User: An aspartate on one of the target's helices sits ringed by antibody light-chain loops. The target is a short chain dehydrogenase-like proteobacteria domain-containing protein from Erythrobacteraceae, and the binder is an Fv.

Target: MAEVYSIDDLPAVPLDAAAAFQESHLQPIRDLLSGDAAALVVVLPPAPKDHDDWRRAIARDLGRAFAPKRVNVIARGSDRATGKLVEYLGGAPGITGQYLPTHD

Starting binder: VH: EVQLQESGTELVKPGASVKISCKASGYNFTHYAMHWVKQRPEQGLEWIGYILPGTGSTKYNEKFKVKATLTADQSSSTAYMQLNSLTSEDSAVYFCKRQSGGSAGRDYWGQGTTLTVSS VL: DIELTQSPSSLSASLGGKVTITCKASQDIYNFVGWYQHKPGKGPRLLIHYTSRLQPGIPSRFRGSGSGRDYSFSISNLEGGDIATYYCLQYIRRPTFGGGTKLEIK

Computed backbone of the complex, before any changes:
């Protein structure tokens, strides 16, 4: 069963966004992954490309720390694109540790 | 173990301000966002906004951006919501709620604060 | 903003019976739907998330279903403890709630 953790806003500056994620969102994610979930999709708010590095690093670290549970991270796009990607990643065996932007 | 204790019932005059408190215990206060929700009988539940207690960062529902100000005091593990320029529309029950792991984590709510704005 | 139209606003049913509450969104919300139970004097309690997934400790007589814009919540084998007001919630964006359904049991 795949769970979904959605974050609707983070600070605009990449360093501040990464800090806010670590401070206020990482522990709720650990709580989910310590339960019965076999997989997690983390939905982050849209952000410019200068956020990509910290987002990819978090995706990799979560996937490694909680293996064999699958943990993937996406950037929110349109509601349709976001919904489809969440559904895909929730059911995609072998896909973990990825940061995937949504497209429109 | 996790508890959110809100301030008690408030009776205030129109035009005044009020500050509602939500004291957290049983967990690390800065590790979770704190949300606020308004309840009126005919309007149901409305999300007001949240605060990240560790950084002080906030996000508001557009309808409440002028009405509400969210703050947090890490030393007392207490979140606050100040409501300004009160009218009868602000008479409601106000809940604090700890951010859980989206829909999957444990859902912790305060008991509610009843605010009555008398004409 | 995404509006949720919840129906009915109130209903009455017998012990052991079944009720169904519906929630219609103003746009597709892609299963990002939760259902809350609220009793006076207590904080709301989340029963169901992501359309159909039960929270830990919630009995399977509570059920959720739906897709797109149209979602349903049902309670089977009604008990006196189910007297409450029930709300749907969407969380694909900023959270918004349905207007609520007050359940009476006779």
């Amino acid at each position: 069963m795949a769970e979904v953790y959605s974050i609707d806003d983070l600070p605009a500056v990449p360093l501040d966004a990464a800090a806010a994620f670590q401070e206020s969102h990482l522990q709720p994610i650990r709580d989910l992954l310590s339960g019965d979930a076999a997989a997690l999709v983390v939905v982050l708010p849209p952000a410019p490309k200068d956020h990509d590095d910290w987002r990819r690093a978090i995706a990799r670290d979560l996937g490694r720390a909680f293996a064999p549970k699958r943990v993937n991270v996406i950037a929110r796009g349109s509601d349709r694109a976001t919904g489809k990607l969440v559904e895909y990643l929730g059911g995609a065996p072998g896909i973990t540790g990825q940061y995937l932007p949504t497209h429109d | 173990e996790v508890q959110l204790q809100e301030s008690g019932t408030e009776l205030v005059k129109p035009g005044a301000s009020v500050k509602i408190s939500c004291k957290a215990s049983g967990y690390n206060f800065t590790h979770y966002a704190m949300h606020w929700v308004k309840q009126r009988p005919e309007q149901g539940l409305e999300w007001i906004g949240y605060i990240l207690p560790g950084t002080g960062s906030t996000k508001y529902n557009e309808k409440f951006k002028v009405k509400a100000t969210l703050t947090a005091d890490q030393s007392s593990s207490t979140a606050y919501m100040q409501l300004n320029s009160l009218t009868s529309e602000d008479s409601a029950v106000y809940f604090c709620k700890r951010q859980s792991g989206g829909s999957a984590g444990r859902d912790y709510w305060g008991q509610g604060t009843t605010l009555t704005v008398s004409s | 903003d995404i509006e949720l139209t919840q129906s009915p606003s109130s209903l009455s049913a017998s012990l052991g019976g079944k009720v169904t509450i519906t929630c219609k969104a103003s746009q597709d919300i892609y299963n990002f739907v939760g259902w809350y139970q609220h009793k006076p004097g207590k904080g709301p309690r989340l029963l169901i998330h992501y359309t159909s997934r039960l929270q830990p400790g919630i009995p399977s007589r509570f059920r959720g279903s739906g897709s797109g814009r149209d979602y349903s919540f049902s309670i089977s084998n009604l008990e006196g403890g189910d007297i409450a007001t029930y709300y749907c919630l969407q969380y694909i964006r900023r959270p918004t709630f349905g207007g609520g359904t007050k359940l009476e049991i006779k």

How do they meet?

Expert: All structures and binding outcomes here are computed, not measured. Numbering is sequential along each chain, with HC and LC marking the binder's heavy and light chains.

That aspartate is target Asp79, contacted by LC Gln27, Tyr30, Ile92 and Arg93. The LC also covers the target's N-terminus, while the HC lies along the target helix spanning Glu23 to Asp31 and reaches target Asp9. Each variant is compared with the parent, the best design so far.

User: LC Ile92 rests against target Asp79, and its backbone hydrogen-bonds to target Arg76. Is LC Ile92Arg harmful or helpful?

Expert: Very harmful, the predictions suggest. No reliable bound arrangement emerges. A positive charge beside target Arg76 may be unwelcome, even with an aspartate nearby.

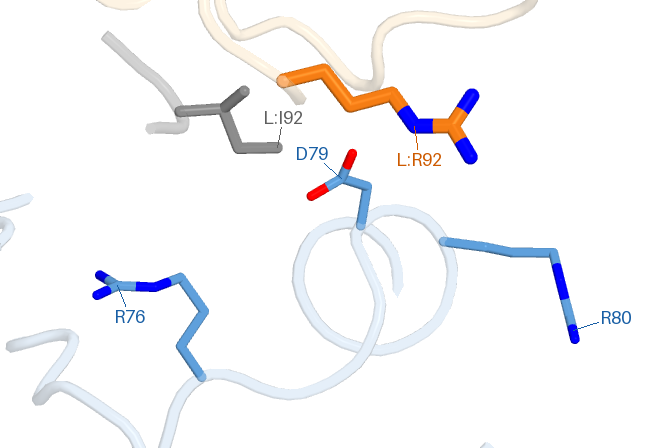
LC Ile92Arg near target Arg76, Asp79 and Arg80, with the old side chain gray, the new one orange and target residues blue. Dashes in these pictures mark polar contacts in a single prediction; only those that persist from model to model count as bonds in the text.

User: LC Tyr50 lies against target Val4. With LC Tyr50Lys, would the binder hold on more firmly?

Expert: No, far less firmly, as modelled. Lysine still meets target Val4, but the binder shifts, losing hydrogen bonds from LC Gln27 to target Asp79 and LC His49 to target Glu3. A ring probably suits this nonpolar contact better than a flexible, charged chain.

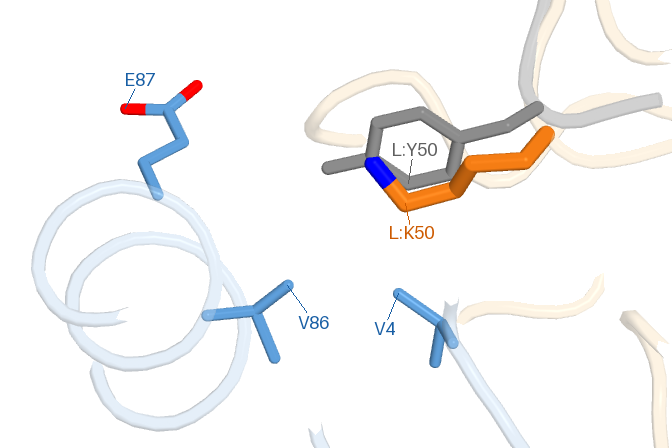
LC Tyr50Lys with target Val4, Val86 and Glu87.

User: HC Gly102 has no stable contact, while LC Arg53 touches target Met1 and hydrogen-bonds to the target's Ala2 backbone. Does HC Gly102Asn + LC Arg53Trp bind more tightly than the parent?

Expert: Yes, it is predicted to bind more tightly, and it becomes the parent. Tryptophan spreads over target Met1, Ala2 and Glu3, asparagine grazes target Asp31, and LC His49 gains packing against target Glu3. The broad ring plausibly covers the N-terminus well, though either substitution could be responsible.

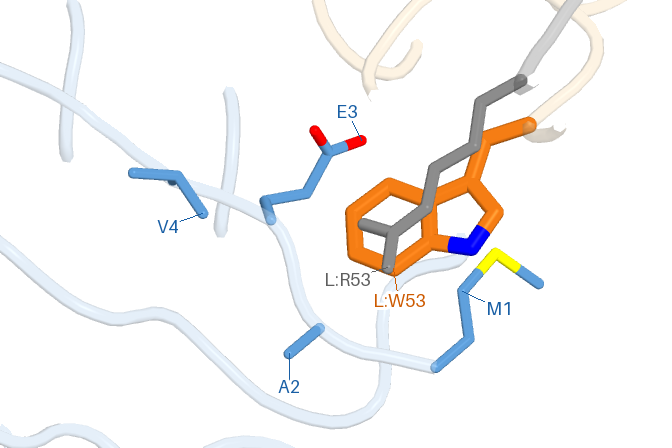
LC Arg53Trp with target Met1 through Val4.

User: HC Gly54 skims target Glu23, and HC Thr55 skims target Ala20 and Ser24. Comment on whether HC Gly54Ser + HC Thr55Tyr favors binding.

Expert: It disfavors predicted binding. Serine meets target Glu23 and hydrogen-bonds to target Ser24, and tyrosine leans on target Ala20. However, HC Tyr50 loses its hydrogen bond to target Asp8, and HC Lys59 its salt bridge to target Asp9. The new bulk may disturb how CDR-H2 sits.

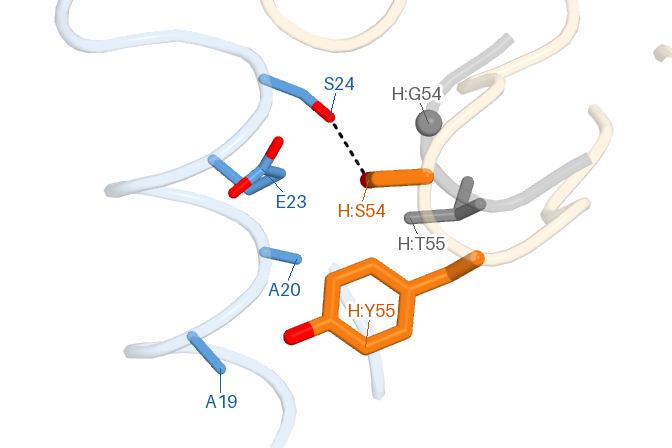
HC Gly54Ser + HC Thr55Tyr with target Ala20, Glu23 and Ser24.

User: HC Leu52 sits against target Ser24, and HC Arg106 has no lasting contact. Is HC Leu52Arg + HC Arg106Phe harmful or helpful?

Expert: Very harmful, by prediction. HC Arg52 still meets target Ser24, and HC Phe106 finds no partner. LC Tyr50 gains a hydrogen bond to the target's Gly83 backbone, but HC Thr30, HC Tyr32 and LC Tyr30 let go of target Glu23, Gln27 and Gly83, respectively. The pair alone cannot show which substitution is responsible.

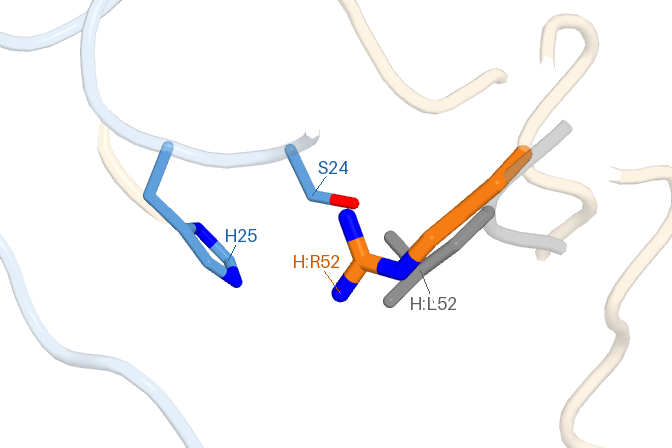
HC Leu52Arg with target Ser24 and His25.

User: HC Thr55 only brushes target Ala20 and Ser24. Would HC Thr55Tyr alone give a firmer hold?

Expert: No, the expected hold is about the same, so the parent stays. Tyrosine settles against target Pro11 and Ala20, but the HC links to target Asp8 and Asp9 disappear again. Gain and loss may cancel.

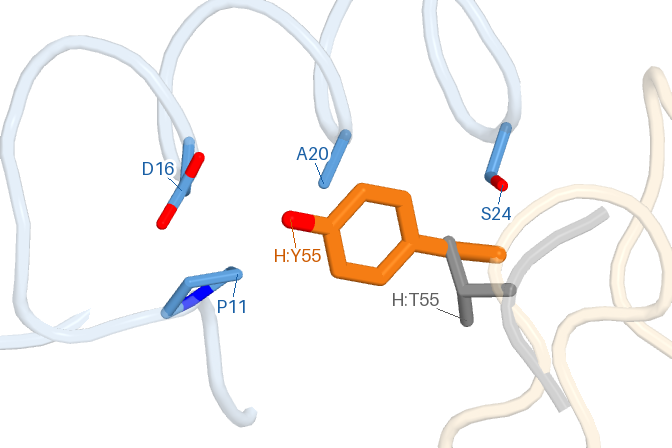
HC Thr55Tyr with target Pro11, Asp16, Ala20 and Ser24.

User: HC His31 rests on target Gln27, while HC Ala104 has no consistent contact in this parent. Does HC His31Tyr + HC Ala104Gly bind more tightly?

Expert: No, far less tightly in the prediction, with no dependable placement. A larger ring might crowd the helix, or glycine might loosen CDR-H3, but there are no contacts to judge by.

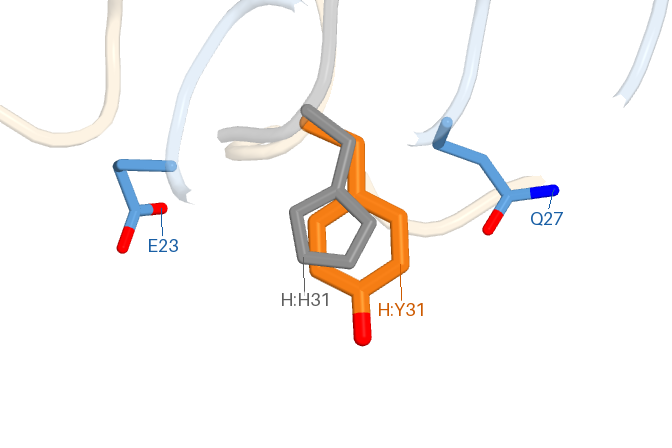
HC His31Tyr laid onto the parent's pose, with target Glu23 and Gln27.

User: Return to HC Leu52, against target Ser24. Does HC Leu52Arg alone favor or disfavor binding?

Expert: It disfavors modelled binding. Arginine forms a salt bridge with target Asp8, and the binder shifts. HC Lys59 switches from target Asp9 to Asp8 and LC Tyr50 gains contacts, but HC Thr30 and Tyr32 again release target Glu23 and Gln27. Compact leucine seems better at keeping the HC seated on the helix.

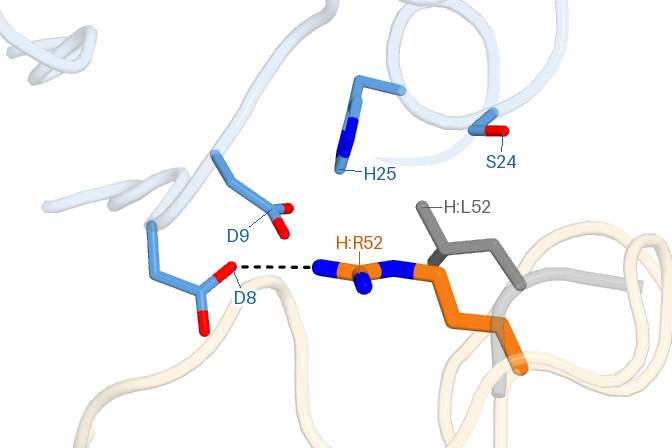
HC Leu52Arg with target Asp8, Asp9, Ser24 and His25.

User: LC Tyr30 covers target Asp79, Arg80 and Gly83, while HC Leu52 meets target Ser24. Is HC Leu52Asp + LC Tyr30Met harmful or helpful?

Expert: Very harmful, as computed, and no credible complex forms. Aspartate might be repelled by target Asp8 and Asp9, and methionine lacks tyrosine's flat face, but their effects cannot be separated.

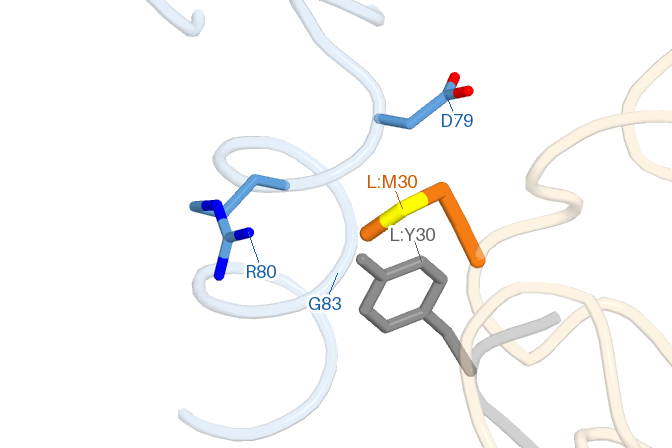
LC Tyr30Met with target Asp79, Arg80 and Gly83.

User: HC Gly54 just reaches target Glu23. Would the binder hold more firmly with HC Gly54Ser alone?

Expert: No, its predicted hold is far weaker, and its placement is uncertain. The loop may need glycine's small size or backbone freedom. Why serine costs less alongside HC Thr55Tyr is unclear.

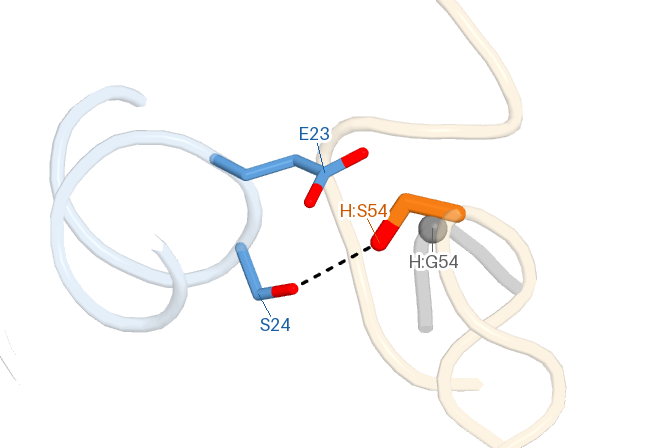
HC Gly54Ser with target Glu23 and Ser24.

User: HC Ser100 makes no persistent contact, and LC Trp53 covers target Met1, Ala2 and Glu3. Does HC Ser100Ala + LC Trp53Arg bind more tightly than the parent?

Expert: No, less tightly, as modelled. Alanine stays out of contact, and arginine keeps only target Met1. The binder shifts, gaining a hydrogen bond from HC Ser103 to the target's Val4 backbone but losing that from HC Tyr50 to target Asp8. This fits a useful role for tryptophan without isolating it.

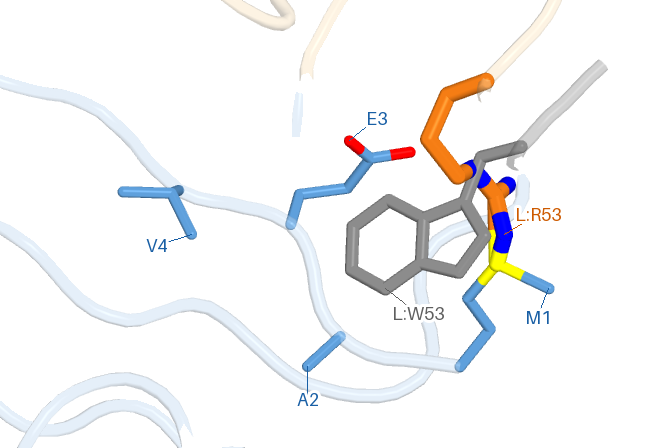
LC Trp53Arg with target Met1 through Val4.

User: HC Arg98 grazes target Asp31, and LC Tyr30 lies over target Asp79, Arg80 and Gly83. Comment on how HC Arg98Tyr + LC Tyr30Thr affects binding.

Expert: It strongly disfavors predicted binding, leaving no trustworthy arrangement. Both variants lacking LC Tyr30 fare badly, suggesting its ring matters, although each also carries an HC substitution.

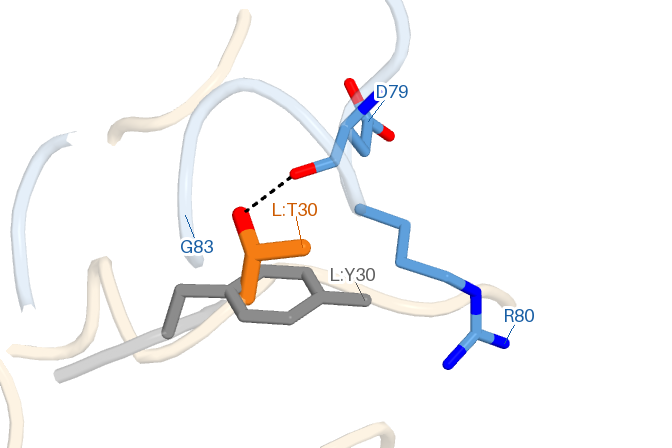
LC Tyr30Thr with target Asp79, Arg80 and Gly83.

User: HC Thr30 hydrogen-bonds to target Glu23, and LC His49 both touches and hydrogen-bonds to target Glu3. Is HC Thr30Tyr + LC His49Tyr harmful or helpful?

Expert: Harmful, the predictions suggest. Both tyrosines keep those interactions, and HC Tyr30 adds packing against target Glu23. HC His31 and Thr55 gain contacts too, so the contacts do not explain the decline.

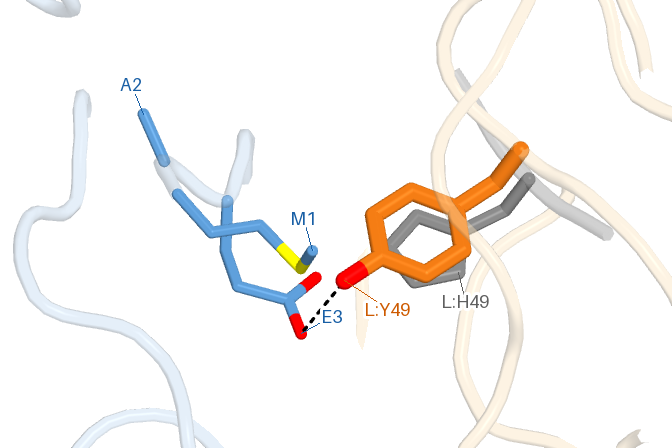
LC His49Tyr with target Met1, Ala2 and Glu3.

User: HC Tyr32 lies across target Gln27, Pro28 and Asp31, hydrogen-bonding to the last, and LC Phe32 now touches target Val86. Would HC Tyr32Ala + LC Phe32Ile hold on more firmly?

Expert: No, far less firmly, by prediction. Isoleucine retains target Val86, but alanine reaches only target Pro28. HC Tyr50 loses its bond to target Asp8, while other HC residues gain polar links to target Ser6 and Asp8. Losing tyrosine's ring and hydroxyl is a likely cause, though isoleucine may contribute.

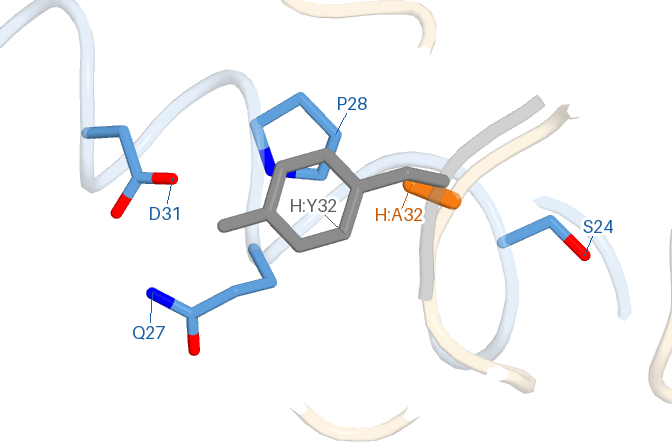
HC Tyr32Ala with target Ser24, Gln27, Pro28 and Asp31.

User: HC Arg106, in CDR-H3, has no regular partner on the target. Does HC Arg106Phe alone bind more tightly than the parent?

Expert: Yes, predicted binding is far tighter, and this becomes the parent. Phenylalanine also stays clear of the target. Elsewhere, HC His31 gains packing against target Glu23, HC Asn102 replaces LC His49 in hydrogen-bonding to target Glu3, and LC Tyr30 leaves target Gly83. The effect is presumably indirect, perhaps through the shape of CDR-H3. It also depends on context, since pairing it with HC Leu52Arg gives a large predicted loss.

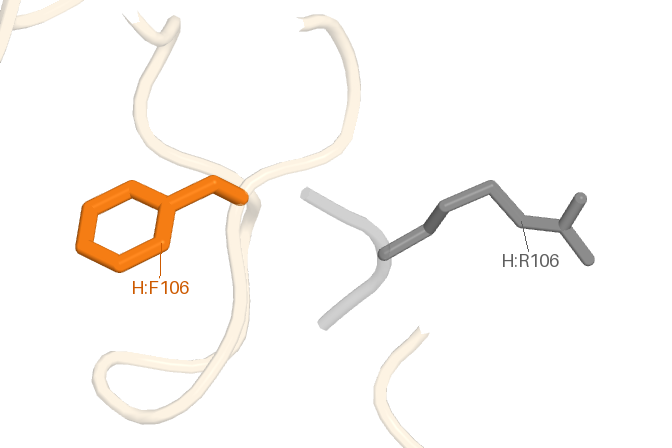
HC Arg106Phe, with the old binder laid onto the new pose and no target residue near enough to draw.

User: HC Lys59 forms a salt bridge with target Asp9. Does HC Lys59Arg favor or disfavor binding?

Expert: Neither, as modelled, so the parent stays. Arginine instead lies against target Asp8 and forms a salt bridge there, probably an even trade between neighboring acids.

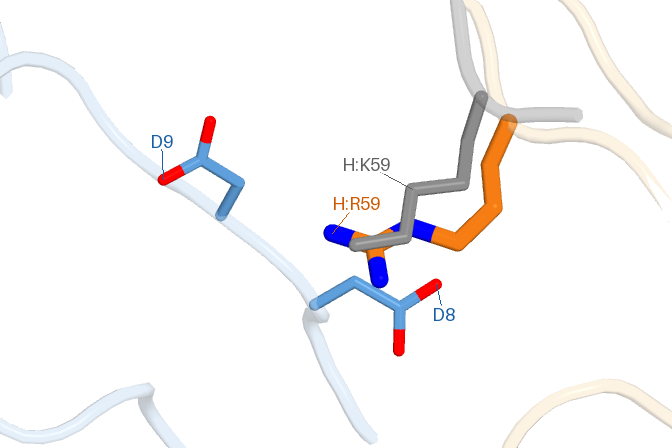
HC Lys59Arg with target Asp8 and Asp9.

User: Which design comes out best overall?

Expert: The one carrying HC Gly102Asn + HC Arg106Phe + LC Arg53Trp. It is predicted to bind far better than the starting binder, with a confidently modelled interface.

Its sequence: VH: EVQLQESGTELVKPGASVKISCKASGYNFTHYAMHWVKQRPEQGLEWIGYILPGTGSTKYNEKFKVKATLTADQSSSTAYMQLNSLTSEDSAVYFCKRQSGNSAGFDYWGQGTTLTVSS VL: DIELTQSPSSLSASLGGKVTITCKASQDIYNFVGWYQHKPGKGPRLLIHYTSWLQPGIPSRFRGSGSGRDYSFSISNLEGGDIATYYCLQYIRRPTFGGGTKLEIK

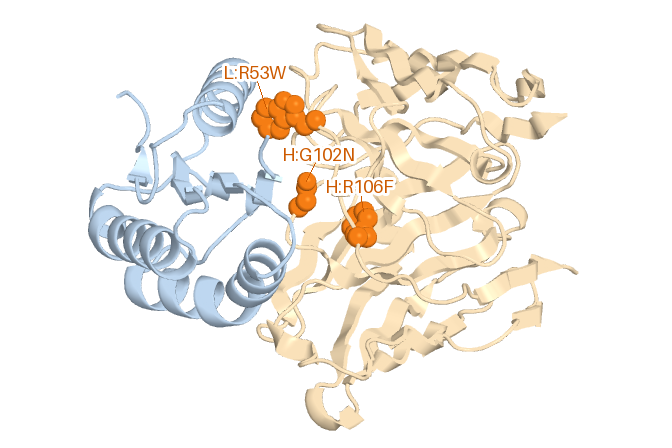
The whole final complex, with the target pale blue, the binder pale orange and side chains that differ from the start as orange spheres.

User: What does this target want from a binder?

Expert: The predictions favor aromatic faces over its helices and N-terminus, with polar partners for its acids. HC Tyr32 covers target Gln27, Pro28 and Asp31, and LC Tyr30 covers target Asp79 and Arg80. LC Phe32, Tyr50 and Trp53 gather around target Val86, with the tryptophan also spanning target Met1 and Ala2. Much of this evidence comes from paired substitutions, so individual contributions remain uncertain.

Among the target's acids, Asp79 takes a salt bridge from LC Arg93 and nonpolar packing from LC Ile92. Target Glu3 takes hydrogen bonds from HC Asn102 and LC Gln55, target Glu23 from HC Thr30, and target Asp8 from HC Tyr50. Either lysine or arginine suits HC position 59. In CDR-H3, HC Ser103 bonds to the target's strand backbone, and phenylalanine is favored at HC position 106 despite lying outside the contact surface.

The predictions argue against arginine at HC position 52 or LC position 92, lysine at LC position 50, and serine in place of HC Gly54. They also give no reward for the added bulk in CDR-H2 that gains local packing while giving up links to target Asp8 and Asp9.